# Nanobody variants against a CYTH domain-containing protein

The target is a CYTH domain-containing protein from the Patescibacteria group.

Target sequence: MKLHFKGQYQSNPRMLMRRCSYAEIRTREVSYARRLGGLEYPRFHAYVELTDDGFTVNLHLDQKRPSYGTHTAHSGEYEGELVESEGRRIKTVIEGMRLKK

Starting nanobody, numbered sequentially along the chain: QVQLQESGGGVVGPGGSLRLACAFSGRVTSSFDMAWFRQTPGEERDFVAAILGRLGETSYGDFVEGRFTITRDNAKNTVNLQMNFLKPEDTADYYCAAYDPDDEDNNEFYWGQGTQVTVSS

A model of the two together, with the target as the first chain:
């Protein structure tokens, strides 16, 4: 799921992601994660890219363990609903930090 | 044309409690995402709490540390913020905001006028 944030915000995207309760992960590429529960997985994972007029957040759900059998135990619809709900939460937090103009 | 109206602000001592209310009407419905933000003069606006319309999922800013609770009462068309164990650093103007999650063309929030919370020793 990709979120597009256009215009001017109070802080840089790194600080905005912290306000969404995301922890920065520094590997070869900088990314951000927020756990769903008390365990490392499942977690929301996000990449942030600067654009000409703002930035984008590319959000997905990381599941660590393979499901029982050959696929996740739940349909992609369930995971899509989780990602969509999280995307709405992120949008709510970040858009509330838009500079007015 | 007021879409959001805050109330419940005031002055309390450290450790005290306040309950803020935000009445919503007009174009703002119970399907909107609703949030509280706060701001002190000369500082940036900071996220306090949100409640997502359809699912009612809640989220809090890190500084809340379990002290605040956001709820929505659809029968009364209000969103409430219960604030407990208040600290002097919670002193700010508190703003109710609403956002239509289904409006792909409009990224602007509806904002209330704000209500002042003062925590003084």
């Amino acid at each position: 799921m990709k979120l597009h944030f256009k215009g001017q915000y109070q802080s840089n995207p790194r600080m905005l992601m912290r306000r969404c309760s995301y922890a920065e992960i520094r590997t070869r590429e900088v990314s951000y994660a927020r756990r769903l529960g008390g365990l490392e997985y499942p977690r929301f994972h996000a990449y942030v890219e600067l654009t000409d007029d703002g930035f984008t957040v590319n959000l997905h759900l990381d599941q660590k363990r393979p499901s029982y059998g050959t696929h996740t135990a739940h349909s992609g619809e369930y995971e899509g609903e989780l990602v969509e709900s999280e995307g709405r939460r992120i949008k709510t937090v970040i858009e509330g930090m838009r500079l007015k103009k | 044309q007021v879409q959001l109206q805050e109330s419940g602000g005031g002055v309390v001592g450290p450790g005290g409690s306040l309950r803020l209310a935000c009445a919503f009407s007009g174009r703002v419905t119970s399907s909107f995402d609703m949030a509280w933000f706060r701001q002190t003069p000369g500082e940036e606006r900071d996220f306090v709490a949100a409640i997502l319309g359809r699912l009612g999922e809640t989220s809090y800013g890190d500084f809340v540390e379990g002290r605040f609770t956001i709820t929505r009462d659809n029968a009364k068309n209000t969103v409430n913020l219960q604030m407990n164990f208040l600290k002097p650093e919670d002193t700010a103007d508190y703003y109710c905001a609403a956002y239509d999650p289904d409006d792909e063309d409009n990224n602007e929030f509806y904002w209330g006028q704000g209500t002042q919370v003062t925590v003084s020793s």

All structures and binding effects described here are computed predictions, not laboratory measurements.

## 1. M34L

The first swap puts leucine in place of M34, a CDR1 residue with no lasting contact with the target. Computed binding goes up, and this variant becomes the baseline.

L34 does not engage the target either, but other binder residues gain contacts. The backbone of S31 hydrogen bonds to target R88, while D33 and Y99 settle against target T92. Position 34 usually points into a nanobody's core, so leucine probably acts indirectly by adjusting how the loops sit.

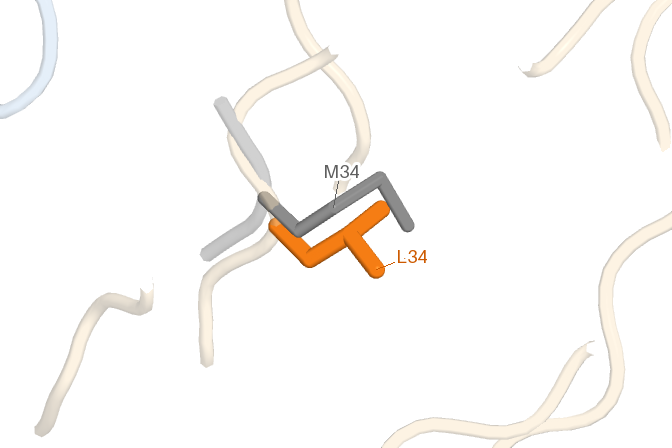
The M34L swap, with the old side chain in gray and the new one in orange; target residues, blue in these close-ups, are too distant to appear here. Dashes in these pictures mark polar contacts in a single prediction; only those that persist from model to model count as bonds in the text.

## 2. L55G

L55 in CDR2, which has no persistent target contact, becomes glycine. Computed binding goes down, so leucine stays.

G55 is also away from the target. Binder L52 shifts from target R89 to R88, and the S31 hydrogen bond and the contact of Y99 with target T92 disappear. Glycine allows more backbone freedom, which may loosen CDR2 and disturb its neighbors.

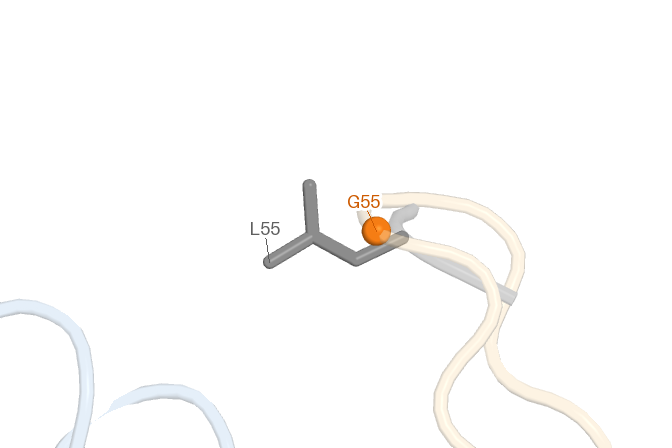
The L55G swap, with no target residue near enough to show.

## 3. S31G

This variant removes the side chain of CDR1 residue S31, whose backbone hydrogen bonds to target R88. Computed binding holds about level, and the baseline is unchanged.

G31 makes the same backbone bond, suggesting that the serine hydroxyl is dispensable. Binder R54 is no longer close to the like charge of target R88, with no evident benefit.

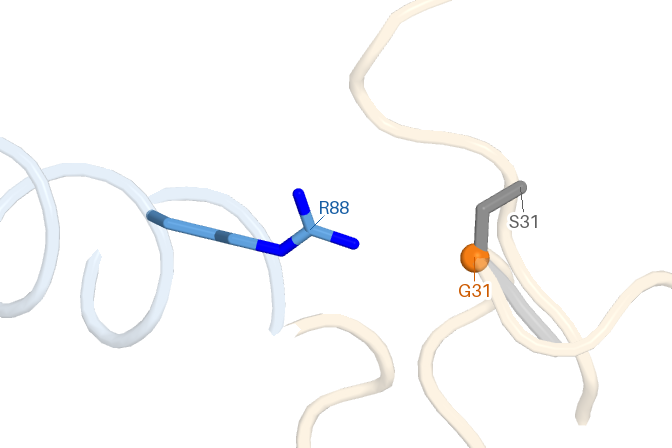
The S31G swap beside target R88.

## 4. S31A

Alanine now replaces S31, the serine whose main chain bonds to target R88. This time computed binding goes down, and serine is retained.

A31 loses the hydrogen bond and forms nothing lasting in its place. That loss may contribute, but the contacts do not explain why alanine gives up a bond that both serine and glycine make.

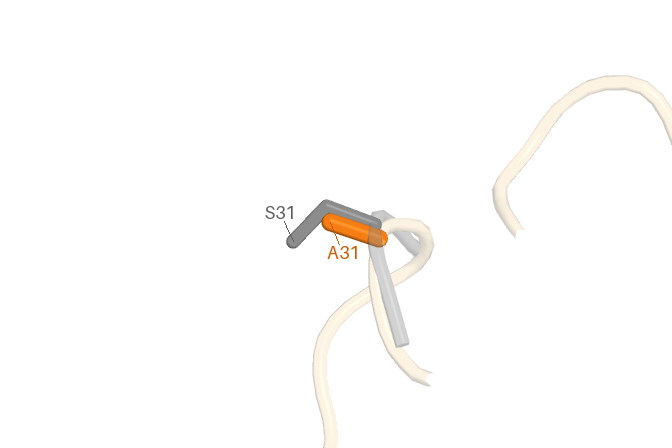
The S31A swap, with no target residue within drawing range.

## 5. Y99Q

Y99 in CDR3 lies against K91, T92 and E95 on a target helix. With glutamine in its place, computed binding goes down, and the swap is dropped.

Q99 only grazes those residues. Binder D33 also loses its hold on target T92, and S59 its hydrogen bond to target R89. New contacts from binder L52 to R88 and from N107 to K91 do not compensate. The broad tyrosine ring probably covers this stretch of helix in a way that a slimmer, flexible amide cannot.

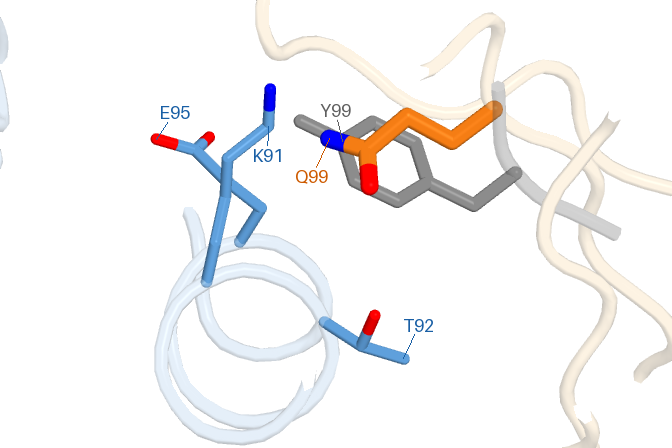
The Y99Q swap facing target K91, T92 and E95.

## 6. D33E

D33 in CDR1 forms a salt bridge with target R88 and both touches and hydrogen bonds to target T92. Glutamate keeps the charge and adds a methylene group. The result is that computed binding goes down, leaving the baseline as it is.

E33 retains only the hydrogen bond to T92. Elsewhere, binder S31 and S59 lose their hydrogen bonds, and Y99 comes away from T92. Such scattered losses suggest that the longer side chain fits poorly and nudges the binder off the helix.

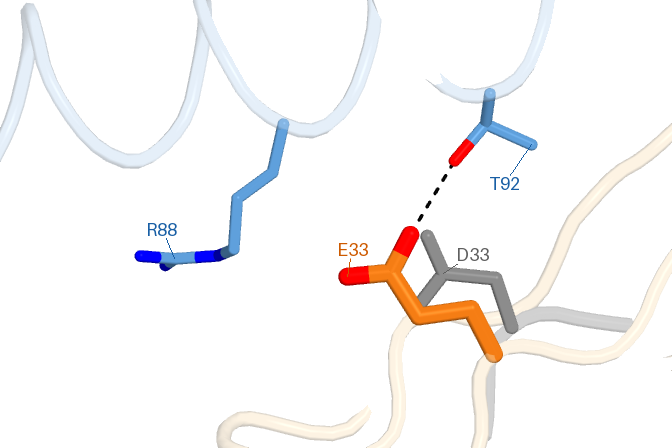
The D33E swap near target R88 and T92.

## 7. R54Y

R54 in CDR2 rests against target R88, placing like charges close together. The swap substitutes an uncharged tyrosine. Computed binding goes down, and arginine remains.

Y54 makes only glancing contact with R88, and binder Y99 loses its contact with target T92. Arginines can stack against each other despite their charge, so the lost packing may be worth more than any repulsion removed.

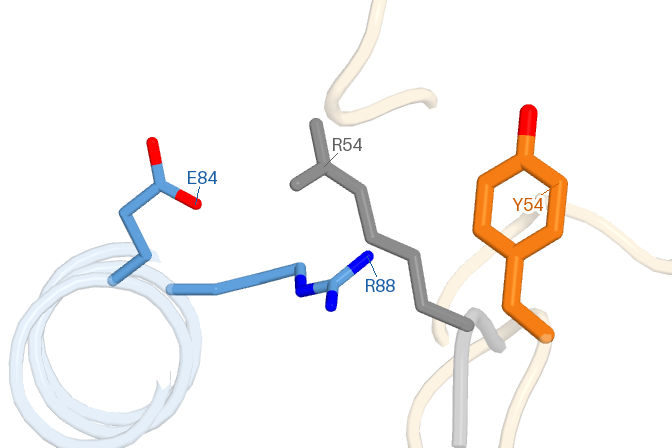
The R54Y swap with target E84 and R88.

## 8. L52M

Methionine replaces L52, a CDR2 residue that leans on target R89. There is no appreciable change in computed binding, so the baseline keeps leucine.

M52 meets R89 too. An arginine offers a stretch of hydrocarbon below its charged tip, and either nonpolar side chain seems able to cover it.

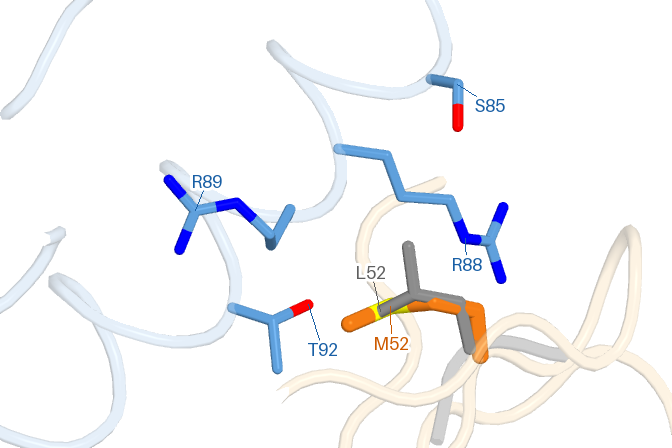
The L52M swap among target S85, R88, R89 and T92.

## 9. E57G

E57 in CDR2 hydrogen bonds to target S85. When it becomes glycine, computed binding goes down, and the variant is set aside.

G57 has no side chain with which to reach the target. The missing hydrogen bond is the simplest explanation, although added loop flexibility or the loss of a negative charge near the target's arginines could also matter.

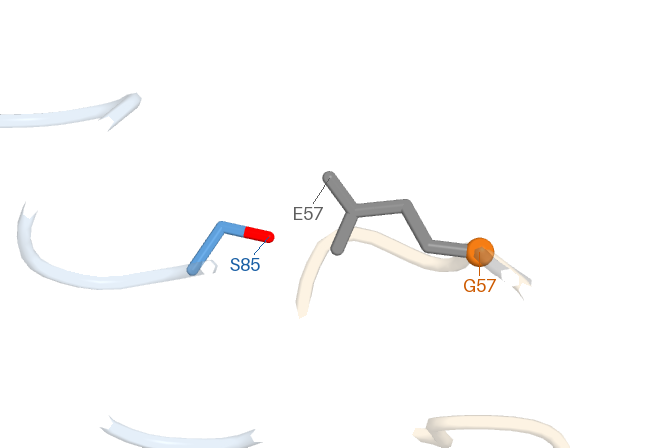
The E57G swap opposite target S85.

## 10. F109M

F109 in CDR3 covers target T92, E95 and G96, and this variant changes it to methionine. Computed binding goes up, making the design with M34L and F109M the baseline.

M109 touches the same residues, so the contacts alone do not account for the gain. Target G96 has no side chain and leaves the helix backbone exposed, and a flexible methionine may follow that surface more closely than phenylalanine does.

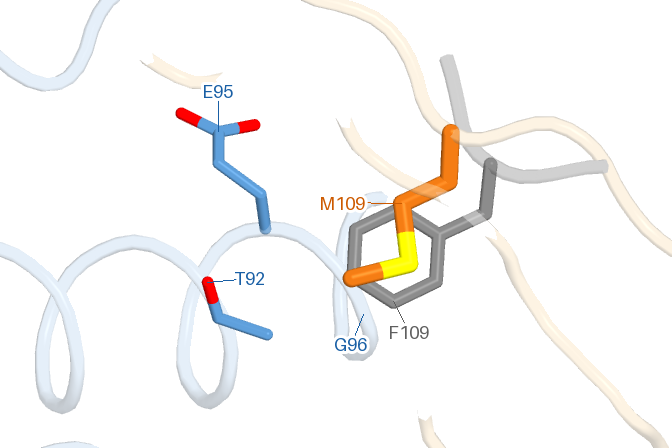
The F109M swap over target T92, E95 and G96.

## 11. L55G

Glycine replaces L55 again, now with M109 present; the CDR2 leucine still has no stable contact with the target. Once more computed binding goes down, and L55 is kept.

G55 adds no contact, and the one lost this time is between binder M109 and target T92. A penalty on both baselines, with different contacts affected, points toward a role for leucine in holding the loop's shape.

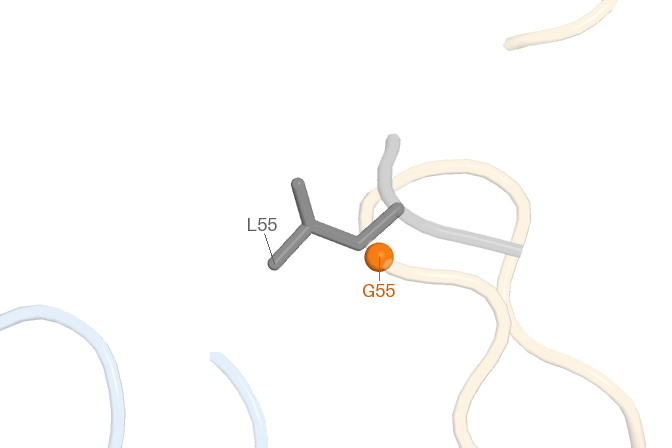
The L55G swap on the newer baseline, with no target residue close enough to appear.

## 12. S59D

S59 in CDR2 touches target R89 and hydrogen bonds to it. Aspartate brings a negative charge to that spot. Computed binding goes down, so the swap is not carried forward.

D59 stays against R89 and trades the hydrogen bond for a salt bridge. A carboxylate is costly to strip of water, and near the nonpolar target V93 the ion pair may not repay that cost.

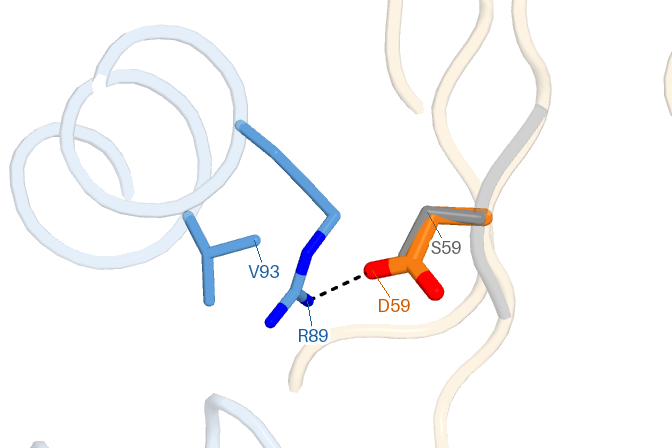
The S59D swap next to target R89 and V93.

## 13. N107S

N107 in CDR3, which just brushes target K91 and E95, is shortened to serine. Computed binding stays much the same, as does the baseline.

S107 skims those residues and target R98. The position seems too peripheral for the choice between these small polar side chains to matter.

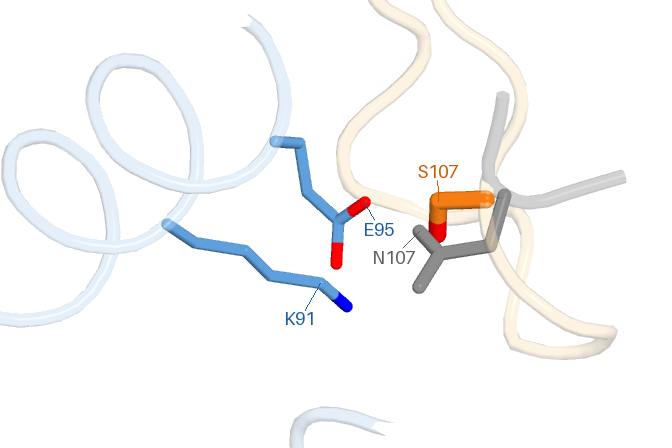
The N107S swap near target K91 and E95.

## 14. S31Q

The longer glutamine takes the place of S31, which reaches target R88 through its backbone. The variant leaves computed binding essentially unchanged and is not adopted.

Q31 preserves the backbone hydrogen bond. With glycine and glutamine both tolerated, side-chain size does not explain the alanine result. Among these swaps, the outcome tracks whether the bond survives.

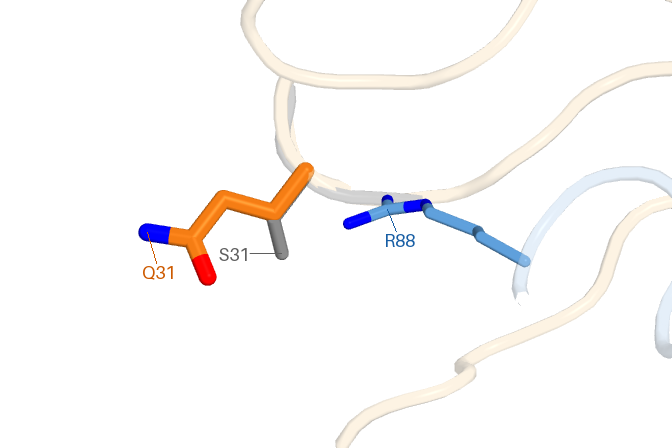
The S31Q swap alongside target R88.

## 15. E108D

E108 in CDR3 has no sustained contact with the target and becomes the shorter aspartate. Computed binding hardly moves, and glutamate stays.

D108 comes into light contact with target R98. The charges are complementary, but the encounter is probably too loose to contribute much.

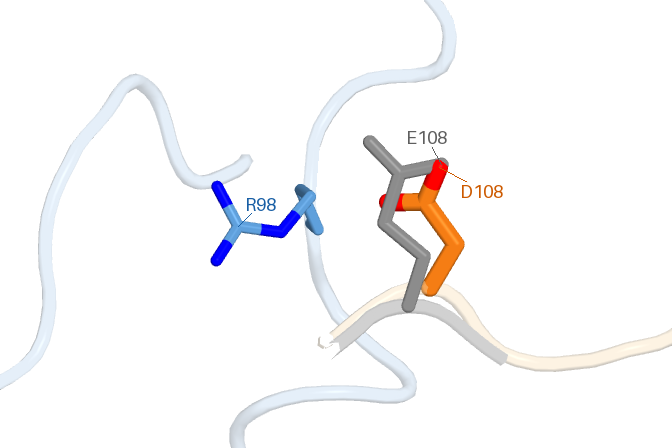
The E108D swap near target R98.

## 16. D33A

D33 lies against target R88 and T92, with a salt bridge to the first and a hydrogen bond to the second. Alanine removes its carboxylate. Computed binding goes up, and D33A joins M34L and F109M in the baseline.

A33 simply rests on T92. Other contacts vanish as well: the binder's S31 bond to target R88, its R45 bond to the backbone of target R98, and the contact of M109 with T92. The gain therefore does not come from added contacts, and the S31 bond is evidently not essential.

Taken with D33E, the result suggests a tight site where a small nonpolar group fits best and a partly buried charge costs more than its interactions return.

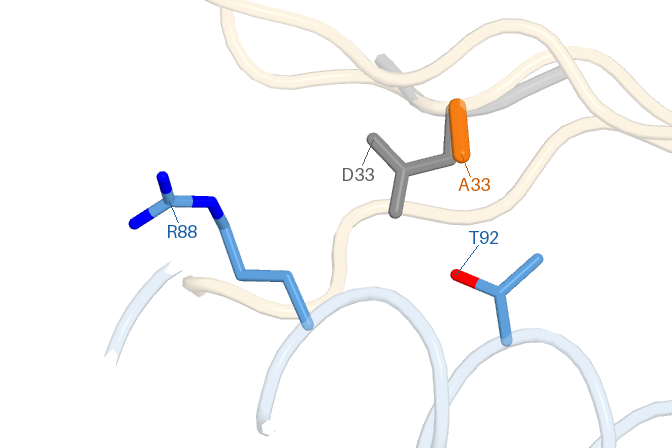
The D33A swap facing target R88 and T92.

## 17. P101Q

P101 in CDR3 nestles against target R88 and K91, and its backbone hydrogen bonds to K91. With glutamine here, computed binding goes down, so proline is retained.

Q101 still touches R88 and makes hydrogen bonds to its backbone and to target T92, while binder E57 gains a salt bridge with R88. However, position 101 loses its hold on K91, and binder Y99 loses its contact with T92. Proline's rigid ring probably sets the loop in a shape that suits the helix, which the new polar bonds cannot make up for.

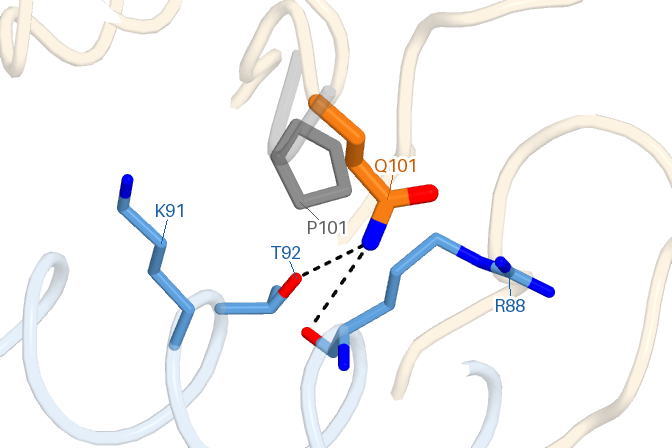
The P101Q swap with target R88, K91 and T92.

## 18. M109H

Histidine replaces M109, the CDR3 residue lying over target E95 and G96. Computed binding is about level with the baseline, which keeps methionine.

H109 covers both residues, adds contact with target T92 and hydrogen bonds to its backbone. That bond may just offset the cost of burying a more polar group. Since histidine matches methionine, the earlier gain over phenylalanine is unlikely to reflect a simple dislike of rings.

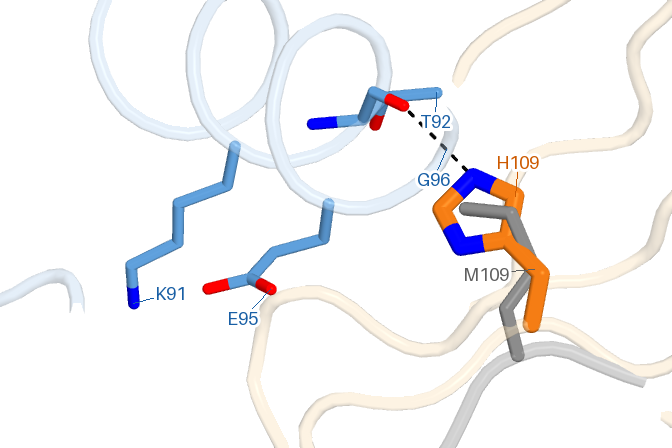
The M109H swap against target K91, T92, E95 and G96.

## What this target wants from a binder

The best design carries D33A, M34L and F109M. Its computed binding is far above that of the starting nanobody, and its interface is predicted with confidence.

Final sequence: QVQLQESGGGVVGPGGSLRLACAFSGRVTSSFALAWFRQTPGEERDFVAAILGRLGETSYGDFVEGRFTITRDNAKNTVNLQMNFLKPEDTADYYCAAYDPDDEDNNEMYWGQGTQVTVSS

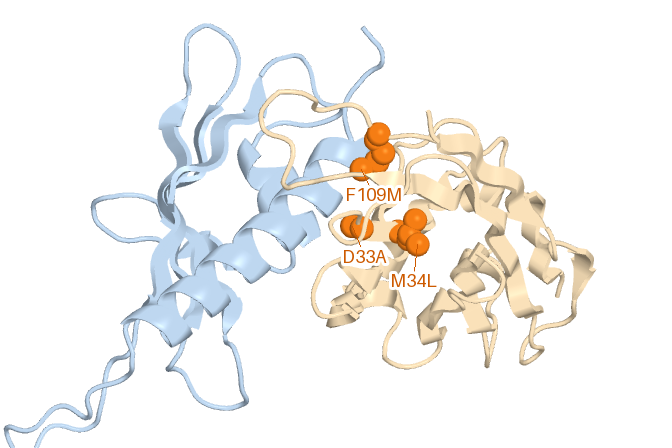
The final complex, with the target in pale blue, the binder in pale orange and the side chains that differ from the start as orange spheres.

The predictions favor a close fit along the target helix running through S85, R88, R89, K91, T92, E95 and G96. On the binder, they prefer a small, uncharged alanine at 33 against T92, the broad ring of Y99 and the rigid P101 beside K91, and methionine or histidine at 109 over E95 and G96. In CDR2, they favor leucine or methionine at 52 and the neutral S59 against R89, R54 against R88, and E57 to hydrogen bond with S85. Leucine is preferred at 34 and 55, probably for structural support.

The binder's framework supplies the rest of the modelled interface, although no swap tests it. F37 and W111 cover target G96, F47 meets V93, and E44 and D46 form salt bridges with R19. Binder R45 hydrogen bonds to target Q10 and the G96 backbone, and D62 to target S21.

Binder positions 107 and 108 tolerate conservative swaps, and 31 accepts glycine or glutamine but fares worse with alanine. The predictions disfavor glycine at 55 or 57, glutamine at 99 or 101, tyrosine at 54, and acidic side chains at 33 or 59. Although the target helix is rich in positive charge, they reward fit and loop support more consistently than additional salt bridges or hydrogen bonds.